How does a small protein hold on to a surface where greasy side chains lie among acidic and hydroxyl groups? Covering the greasy parts is favorable, but any polar group cut off from water needs a new partner. That is the problem the bacterial endoribonuclease YbeY poses for a 75-residue minibinder. All structures and binding changes here are computed predictions, not laboratory observations.

The target: MSVEITDEQDIPIDIDCLRSCLQSALGRVGMPDAEVSVLLTGDSRMAELNQTYRDLPETTDVLSFPMEDNLGEPFGCLLGDIVISVPTARQQAAEGLQNEVESLALHGLLHLLGHDHEAEGWESWNIALKELVSDE

The starting binder: PATYRRYFITRPAARKFVDHLLELHVRLHGSVDDLTVTVRQDPASRLWLVEVIADRPDATLERLFAAGRLRRRPR

This is the structural model for those sequences.
Amino acid sequence: MSVEITDEQDIPIDIDCLRSCLQSALGRVGMPDAEVSVLLTGDSRMAELNQTYRDLPETTDVLSFPMEDNLGEPFGCLLGDIVISVPTARQQAAEGLQNEVESLALHGLLHLLGHDHEAEGWESWNIALKELVSDE
Amino acid sequence: PATYRRYFITRPAARKFVDHLLELHVRLHGSVDDLTVTVRQDPASRLWLVEVIADRPDATLERLFAAGRLRRRPR
Repeated sequence: MSVEITDEQDIPIDIDCLRSCLQSALGRVGMPDAEVSVLLTGDSRMAELNQTYRDLPETTDVLSFPMEDNLGEPFGCLLGDIVISVPTARQQAAEGLQNEVESLALHGLLHLLGHDHEAEGWESWNIALKELVSDE
Repeated sequence: PATYRRYFITRPAARKFVDHLLELHVRLHGSVDDLTVTVRQDPASRLWLVEVIADRPDATLERLFAAGRLRRRPR
């Protein structure tokens, strides 16, 4: 399966629903074989990652880390990592935590797709993903 | 001998990188007997470190590991 989820925090999240959400999104953008790794974590780990890779000492709700390929070909079609702070998602959720986490994951996927493909395909993926996020 | 290091956020990403690296190395060189590969979680950063020790410098390994160096700050 193309979505791997690592959960290292304590607030309950429906992992199967999150996986299905991202798998559906990948199918809708024509990339059913693409792979994504998701890390569900807390504010402390998120602040560490933001400091290390963005040089910002604060927490945030979602970060995306594209898998770079200096050889120009897909590495098993792994797009990269999406990291979500579940406590921050809970704090900002308007329609429930699960919906917020899924929305953040889809926005993270959009960023991965925008980084890891040629410009001529990016616009159609961006439109398709925005429509999927809006369906909720 | 040459040593190559790259950090990953998650274990699945590190494992897929290793799988790709080994597959490519076998394809280019016929085996991986010249490599020692370690995947470990660094306890301080909780990042996943992939380390490859090769008997000799390898241009493909240099390219695969260069991307990680451009994206990471040392601890």

Every swap is made in the binder, and each variant is compared with the running best, initially the starting sequence.

Problem: What happens with tryptophan in place of Thr10, in a loop?

Solution: The swap is predicted to be harmful. Threonine hydrogen-bonds to the target's Ser37 and Asp81, whereas the variant cannot be placed reliably on YbeY. A bulky ring probably suits this polar spot less well than a small hydroxyl.

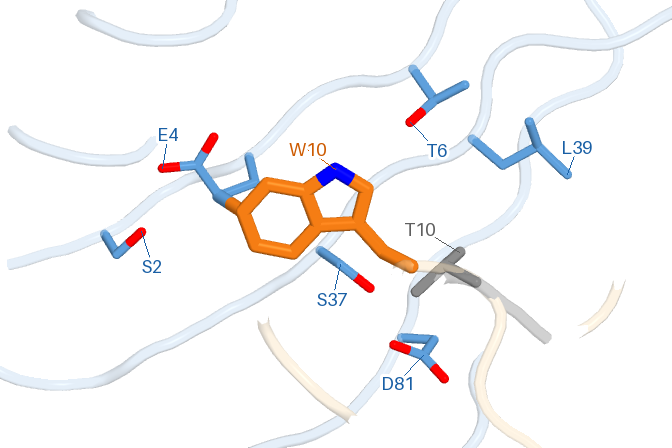
Tryptophan in place of Thr10 near target Ser37 and Asp81, with the old side chain gray, the new one orange and the target's residues blue. Throughout, dashed lines are the polar contacts of just the one model drawn; the text goes by what most predictions agree on, which may be fewer bonds.

Problem: What about alanine in place of Pro12, in the first helix?

Solution: It is predicted to be harmless, and the running best stays. Either residue rests against target Glu4, so the proline ring seems dispensable, although the binder shifts and its His20 leaves target Phe75.

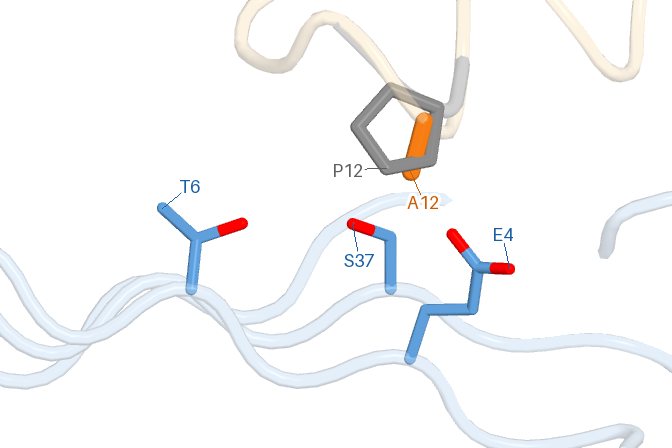
Alanine in place of Pro12, beside target Glu4, Thr6 and Ser37.

Problem: Farther along that helix, how does tyrosine fare in place of His20?

Solution: The prediction is a harmless swap, which is not kept. Both rings lie against target Phe75. As the pose moves, the binder's tail gains contacts while its Ile9 loses target Leu49 and Tyr53, perhaps an even trade.

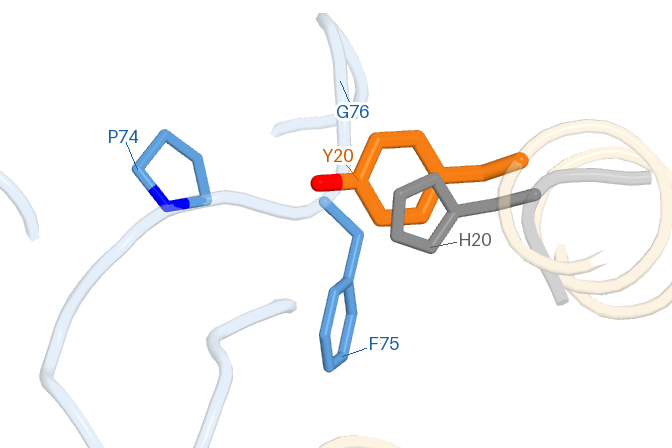
Tyrosine in place of His20, near target Pro74 and Phe75.

Problem: What does glutamine do in place of the loop residue Ile9?

Solution: Glutamine is predicted to be harmful. Isoleucine nestles among the target's Leu49, Tyr53, Phe65 and Asp81, and without it no dependable complex emerges. An amide is presumably a poor match for this mostly hydrophobic patch.

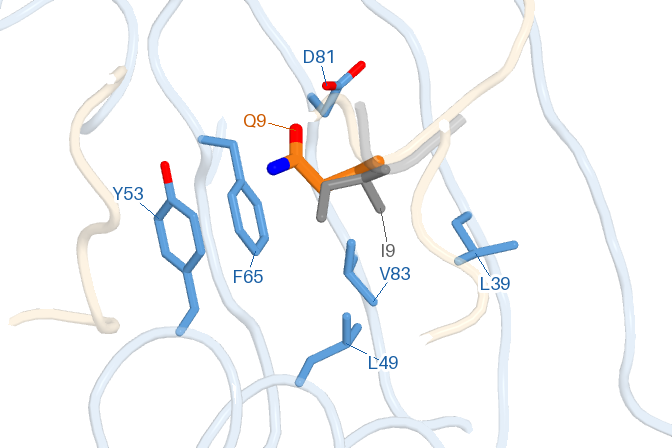
Glutamine in place of Ile9, among target Leu49, Tyr53, Phe65 and Asp81.

Problem: In the loop that forms the binder's tail, what follows from proline in place of Leu70?

Solution: This is predicted to be very helpful and becomes the running best. Leucine has no stable contact, while proline meets target Phe65. The binder resettles: its His20 hydrogen-bonds to target Glu35 and its Leu24 reaches target Pro74, though its Lys16 loses a salt bridge to that same glutamate. Proline restricts the backbone and may hold the tail in a useful shape.

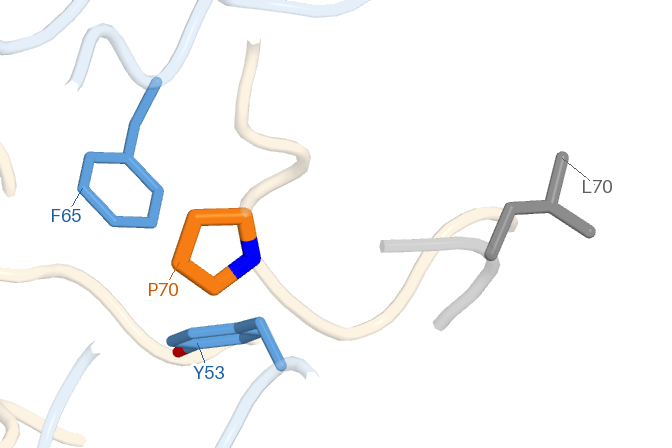
Proline in place of Leu70 near target Tyr53 and Phe65, with the old binder laid onto the new pose.

Problem: What comes of combining tryptophan in place of Ile9, phenylalanine in place of Leu47 in the third strand, and valine in place of Ala67 in a loop?

Solution: Together they are predicted to be very harmful. Beforehand, Ile9 contacts target Tyr53, Phe65 and Asp81, Leu47 only grazes the target, and Ala67 touches target Glu68. Afterward there is no trustworthy pose. All three side chains grow, so crowding is plausible, but none can be singled out.

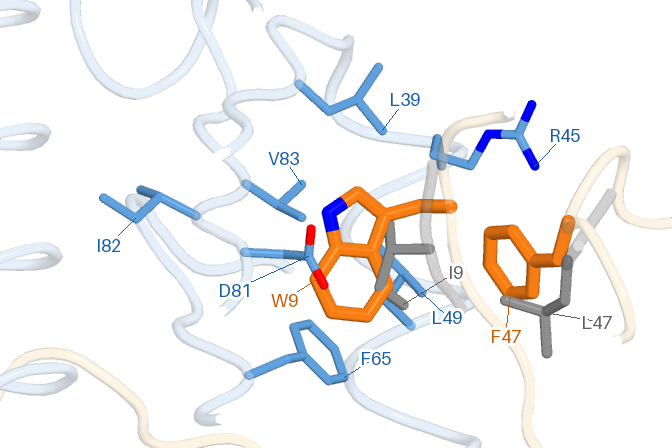
Tryptophan in place of Ile9 and phenylalanine in place of Leu47, near target Arg45, Leu49, Phe65 and Asp81.

Problem: And tyrosine in place of both Thr10 and the first helix's Leu24, with valine in place of Arg72 in the tail?

Solution: The set is predicted to be very harmful. In the running best, Thr10 bonds to target Ser37, Leu24 touches target Pro74, and Arg72 lies along target Tyr53, Asp55, Leu56 and Leu63. The variant's position is too uncertain to read. Another large ring at position 10 is a suspect, though the swaps are not separated.

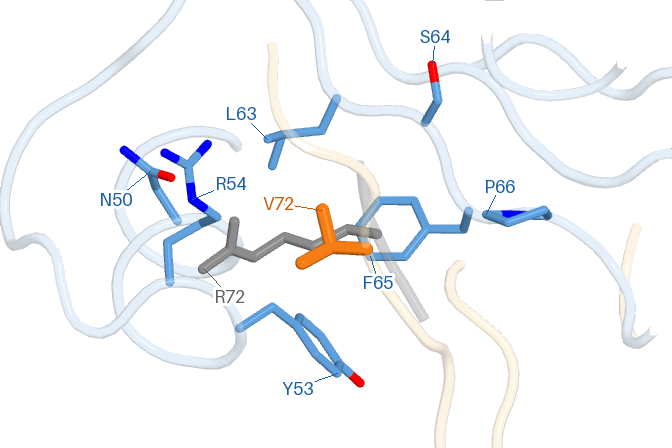
Valine in place of Arg72, near target Tyr53, Arg54, Leu63 and Phe65.

Problem: How does the tail respond to glutamine in place of Arg71, tryptophan in place of Arg73 and alanine in place of Arg75?

Solution: This variant is predicted to be harmful. Position 71 stays at the fringe. Trp73 makes a backbone hydrogen bond with target Ser64 and touches target His111 and His115, but arginine's salt bridge to target Asp116 disappears, as does the contact of position 75 with target Val62. Removing three positive charges near an acidic surface may contribute.

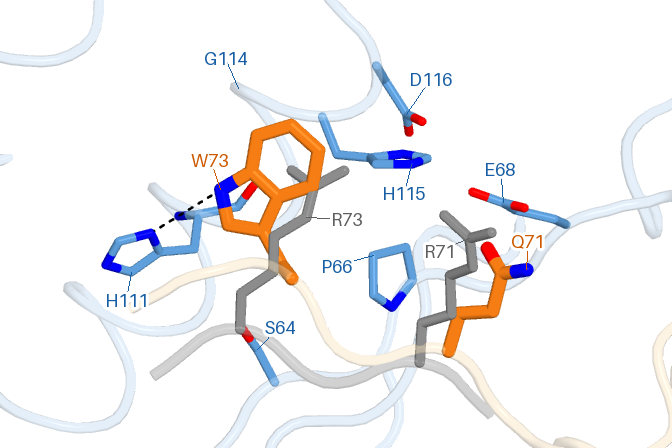
Tryptophan in place of Arg73 and glutamine in place of Arg71, near target Ser64, Pro66, His111 and Asp116.

Problem: Back in the first helix, what does threonine do in place of Ala13?

Solution: Threonine is predicted to be very helpful and is carried forward. Alanine hardly reaches target Ser37 and Asp81. Threonine hydrogen-bonds to that aspartate and packs against target Leu78, so its hydroxyl and methyl apparently suit the mixed surface. Binder Arg6 also gains a salt bridge to target Glu68, and binder Phe17 meets target Met67.

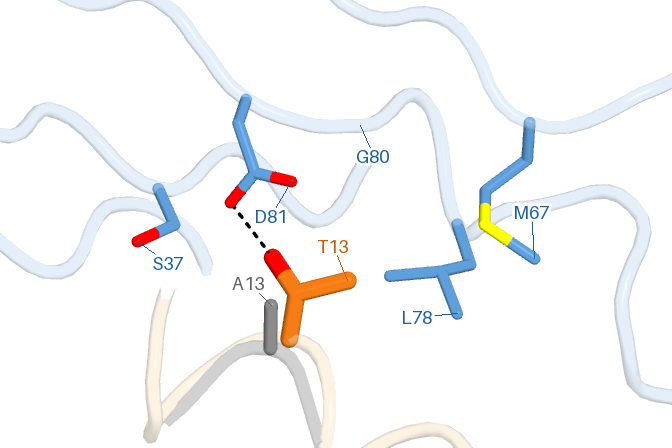
Threonine in place of Ala13, near target Ser37, Leu78 and Asp81.

Problem: One turn along, what about arginine in place of Lys16?

Solution: It is predicted to be harmless, leaving the running best unchanged. Arginine keeps lysine's contacts with target Glu35 and Leu78 and adds hydrogen bonds to the backbone of target Met1, Ser2 and Val36. The contacts do not explain why no gain follows.

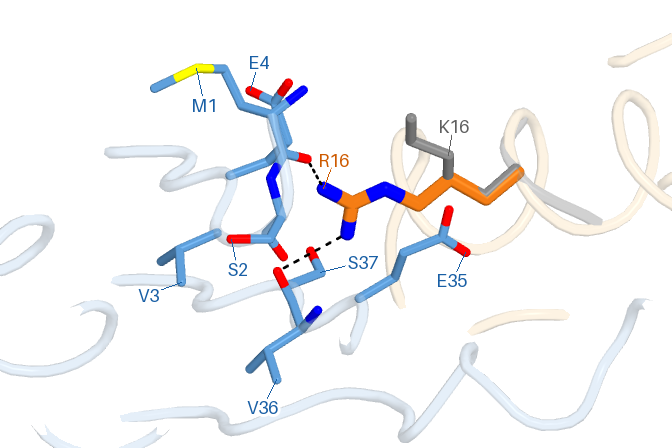
Arginine in place of Lys16, near target Met1, Ser2, Glu35 and Val36.

Problem: At the tip of the tail, how does proline fare in place of Arg75?

Solution: Predicted to be harmless, this swap is not retained. A salt bridge to target Asp61 gives way to contact with target Pro57. An exposed charge pair at a chain end may be worth little.

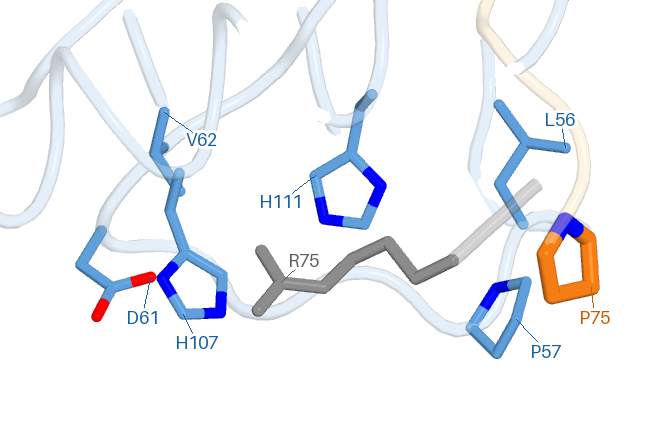
Proline in place of Arg75, near target Pro57 and Asp61.

Problem: What happens with leucine in place of Arg72?

Solution: Leucine is predicted to be harmless, and the running best stands. Both side chains cover target Tyr53, Leu63 and Phe65, and leucine adds target Arg54. Arginine seems to serve here through its hydrocarbon stem more than its charge.

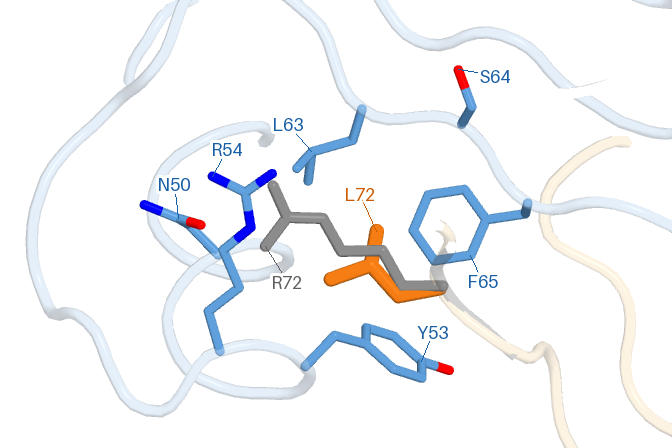
Leucine in place of Arg72, among target Tyr53, Arg54, Leu63 and Phe65.

Problem: What of methionine in place of both Glu23, in the first helix, and Leu47, plus tyrosine in place of Arg63, in the second helix?

Solution: The combination is predicted to be harmful. Met23 and Met47 turn glancing contacts into packing on target Pro74 and Tyr53, respectively. Tyr63 touches target Leu71 but lacks arginine's hydrogen bond to its backbone, and bonds to target Arg45 and His111 vanish elsewhere. The added packing may not repay these polar losses.

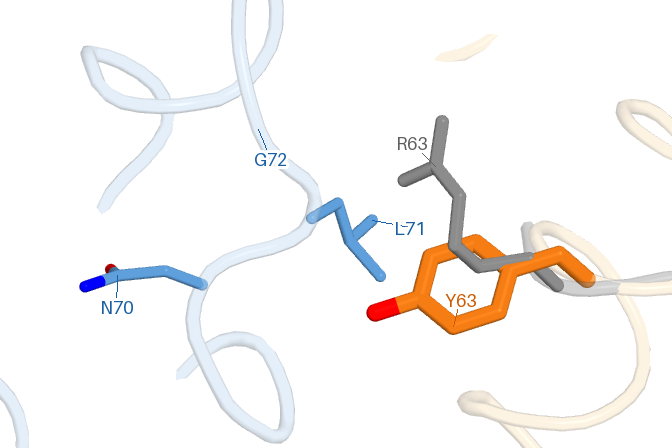
Tyrosine in place of Arg63, beside target Asn70, Leu71 and Gly72.

Problem: How does tyrosine do in place of Lys16?

Solution: It is predicted to be very harmful. The ring retains target Glu35 and Leu78 and adds Phe75, but the binder shifts, and its Thr10 and Thr13 stop packing against target Asp81. Since long, flexible arginine is tolerated, the trouble may be the rigid ring or the missing charge.

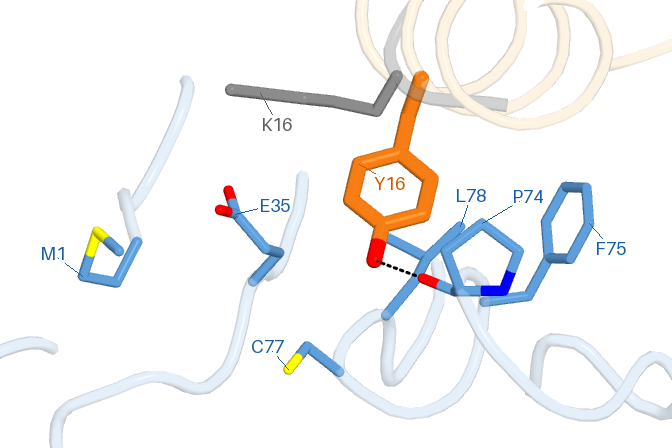
Tyrosine in place of Lys16, near target Glu35, Phe75 and Leu78.

Problem: What results from arginine in place of Lys16, valine in place of Arg72 and alanine in place of Arg73?

Solution: These swaps are predicted to be helpful, and all enter the running best. Arg16 again bonds to the backbone of target Met1, Ser2 and Val36, while Val72 keeps the hydrophobic contacts and adds target Arg54. Ala73 gives up target His111, preserves the backbone pairing with target Ser64 and bonds through its own backbone to target Arg54. Less positive charge near that arginine may help, but the credit belongs to the group.

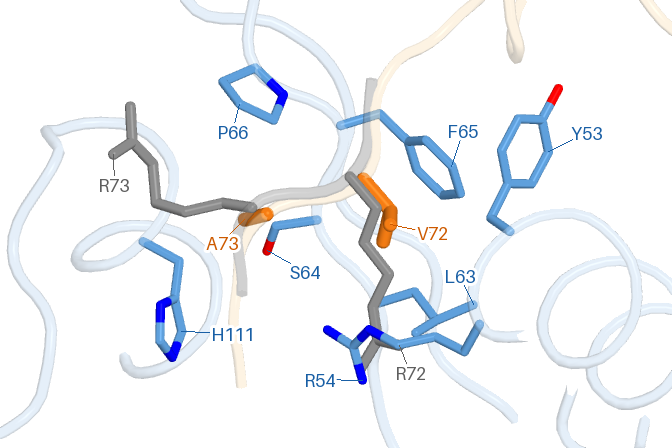
Valine in place of Arg72 and alanine in place of Arg73, near target Tyr53, Arg54, Ser64 and Phe65.

Problem: In the second helix, what follows from proline in place of Leu64?

Solution: The swap is predicted to be harmless and is not adopted. Proline keeps target Phe75 but loses target Leu71. It often disturbs helices, yet new contacts, including a salt bridge from binder Arg71 to target Glu68, may compensate.

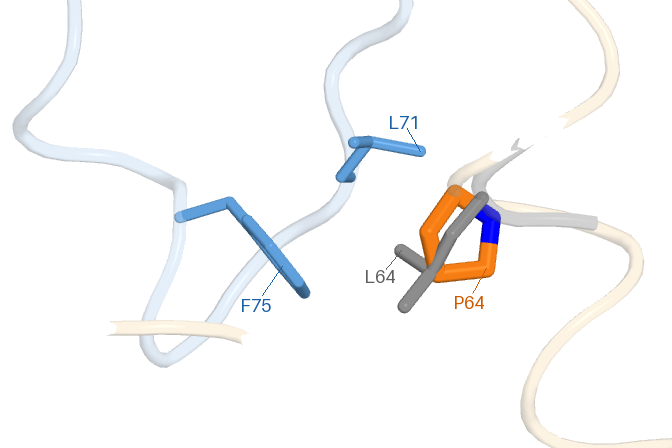
Proline in place of Leu64, beside target Leu71 and Phe75.

Problem: In the first strand, what about lysine in place of Arg6?

Solution: Lysine is predicted to be harmless, and arginine stays. Each forms a salt bridge with target Glu68, suggesting that either positive group will do.

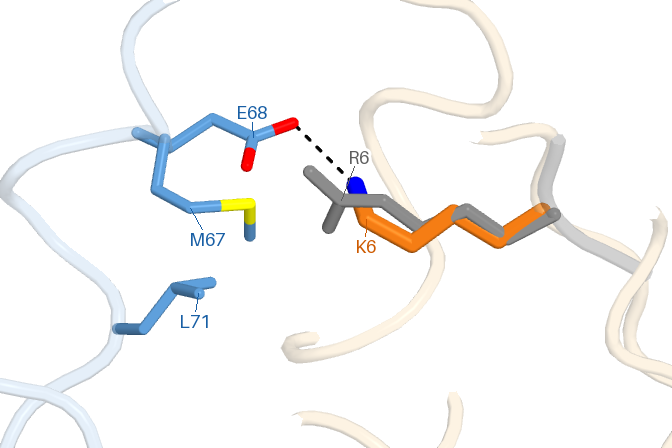
Lysine in place of Arg6, near target Met67, Glu68 and Leu71.

Problem: What does alanine do in place of Val72?

Solution: The prediction is again harmless, and valine remains. Valine touches target Tyr53, Arg54, Leu63 and Phe65, whereas alanine reaches only the phenylalanine. The extra coverage apparently adds little.

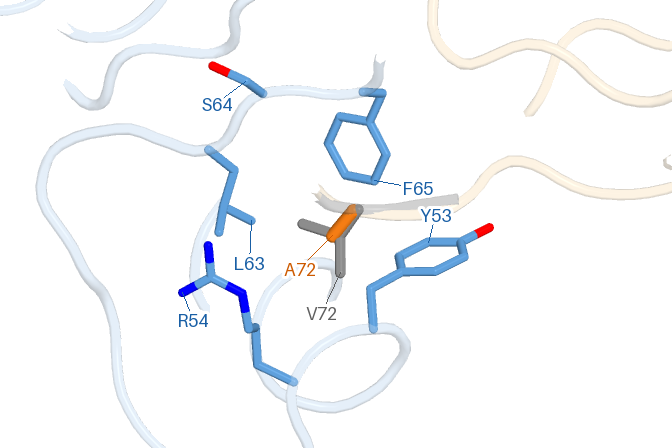
Alanine in place of Val72, near target Tyr53, Arg54, Leu63 and Phe65.

The overall best carries threonine in place of Ala13, arginine in place of Lys16, proline in place of Leu70, valine in place of Arg72 and alanine in place of Arg73. It ranks far above the start, and its interface is predicted with confidence.

Its sequence: PATYRRYFITRPTARRFVDHLLELHVRLHGSVDDLTVTVRQDPASRLWLVEVIADRPDATLERLFAAGRPRVAPR

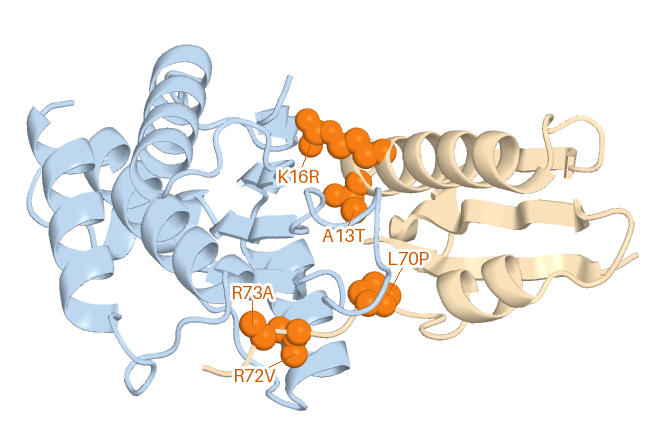
The whole final complex, with the target pale blue, the binder pale orange and the side chains that differ from the start as orange spheres.

What, then, does YbeY want from a binder? The predictions favor compact side chains matched to the patch around its Asp81: isoleucine at binder position 9 against target Tyr53 and Phe65, threonine at 10 to bond with target Ser37 and Asp81, and another threonine at 13 to share that aspartate. They also favor proline at 70, a flexible positive residue at 16, and a tail whose backbone pairs with target Ser64.

There is more freedom at binder positions 6, 12, 20, 64, 72 and 75, where the single swaps tried make little predicted difference. The things to avoid are a polar amide at 9, bulky rings at 10 or 16 and, more tentatively, sets of swaps that trade hydrogen bonds or salt bridges for extra packing.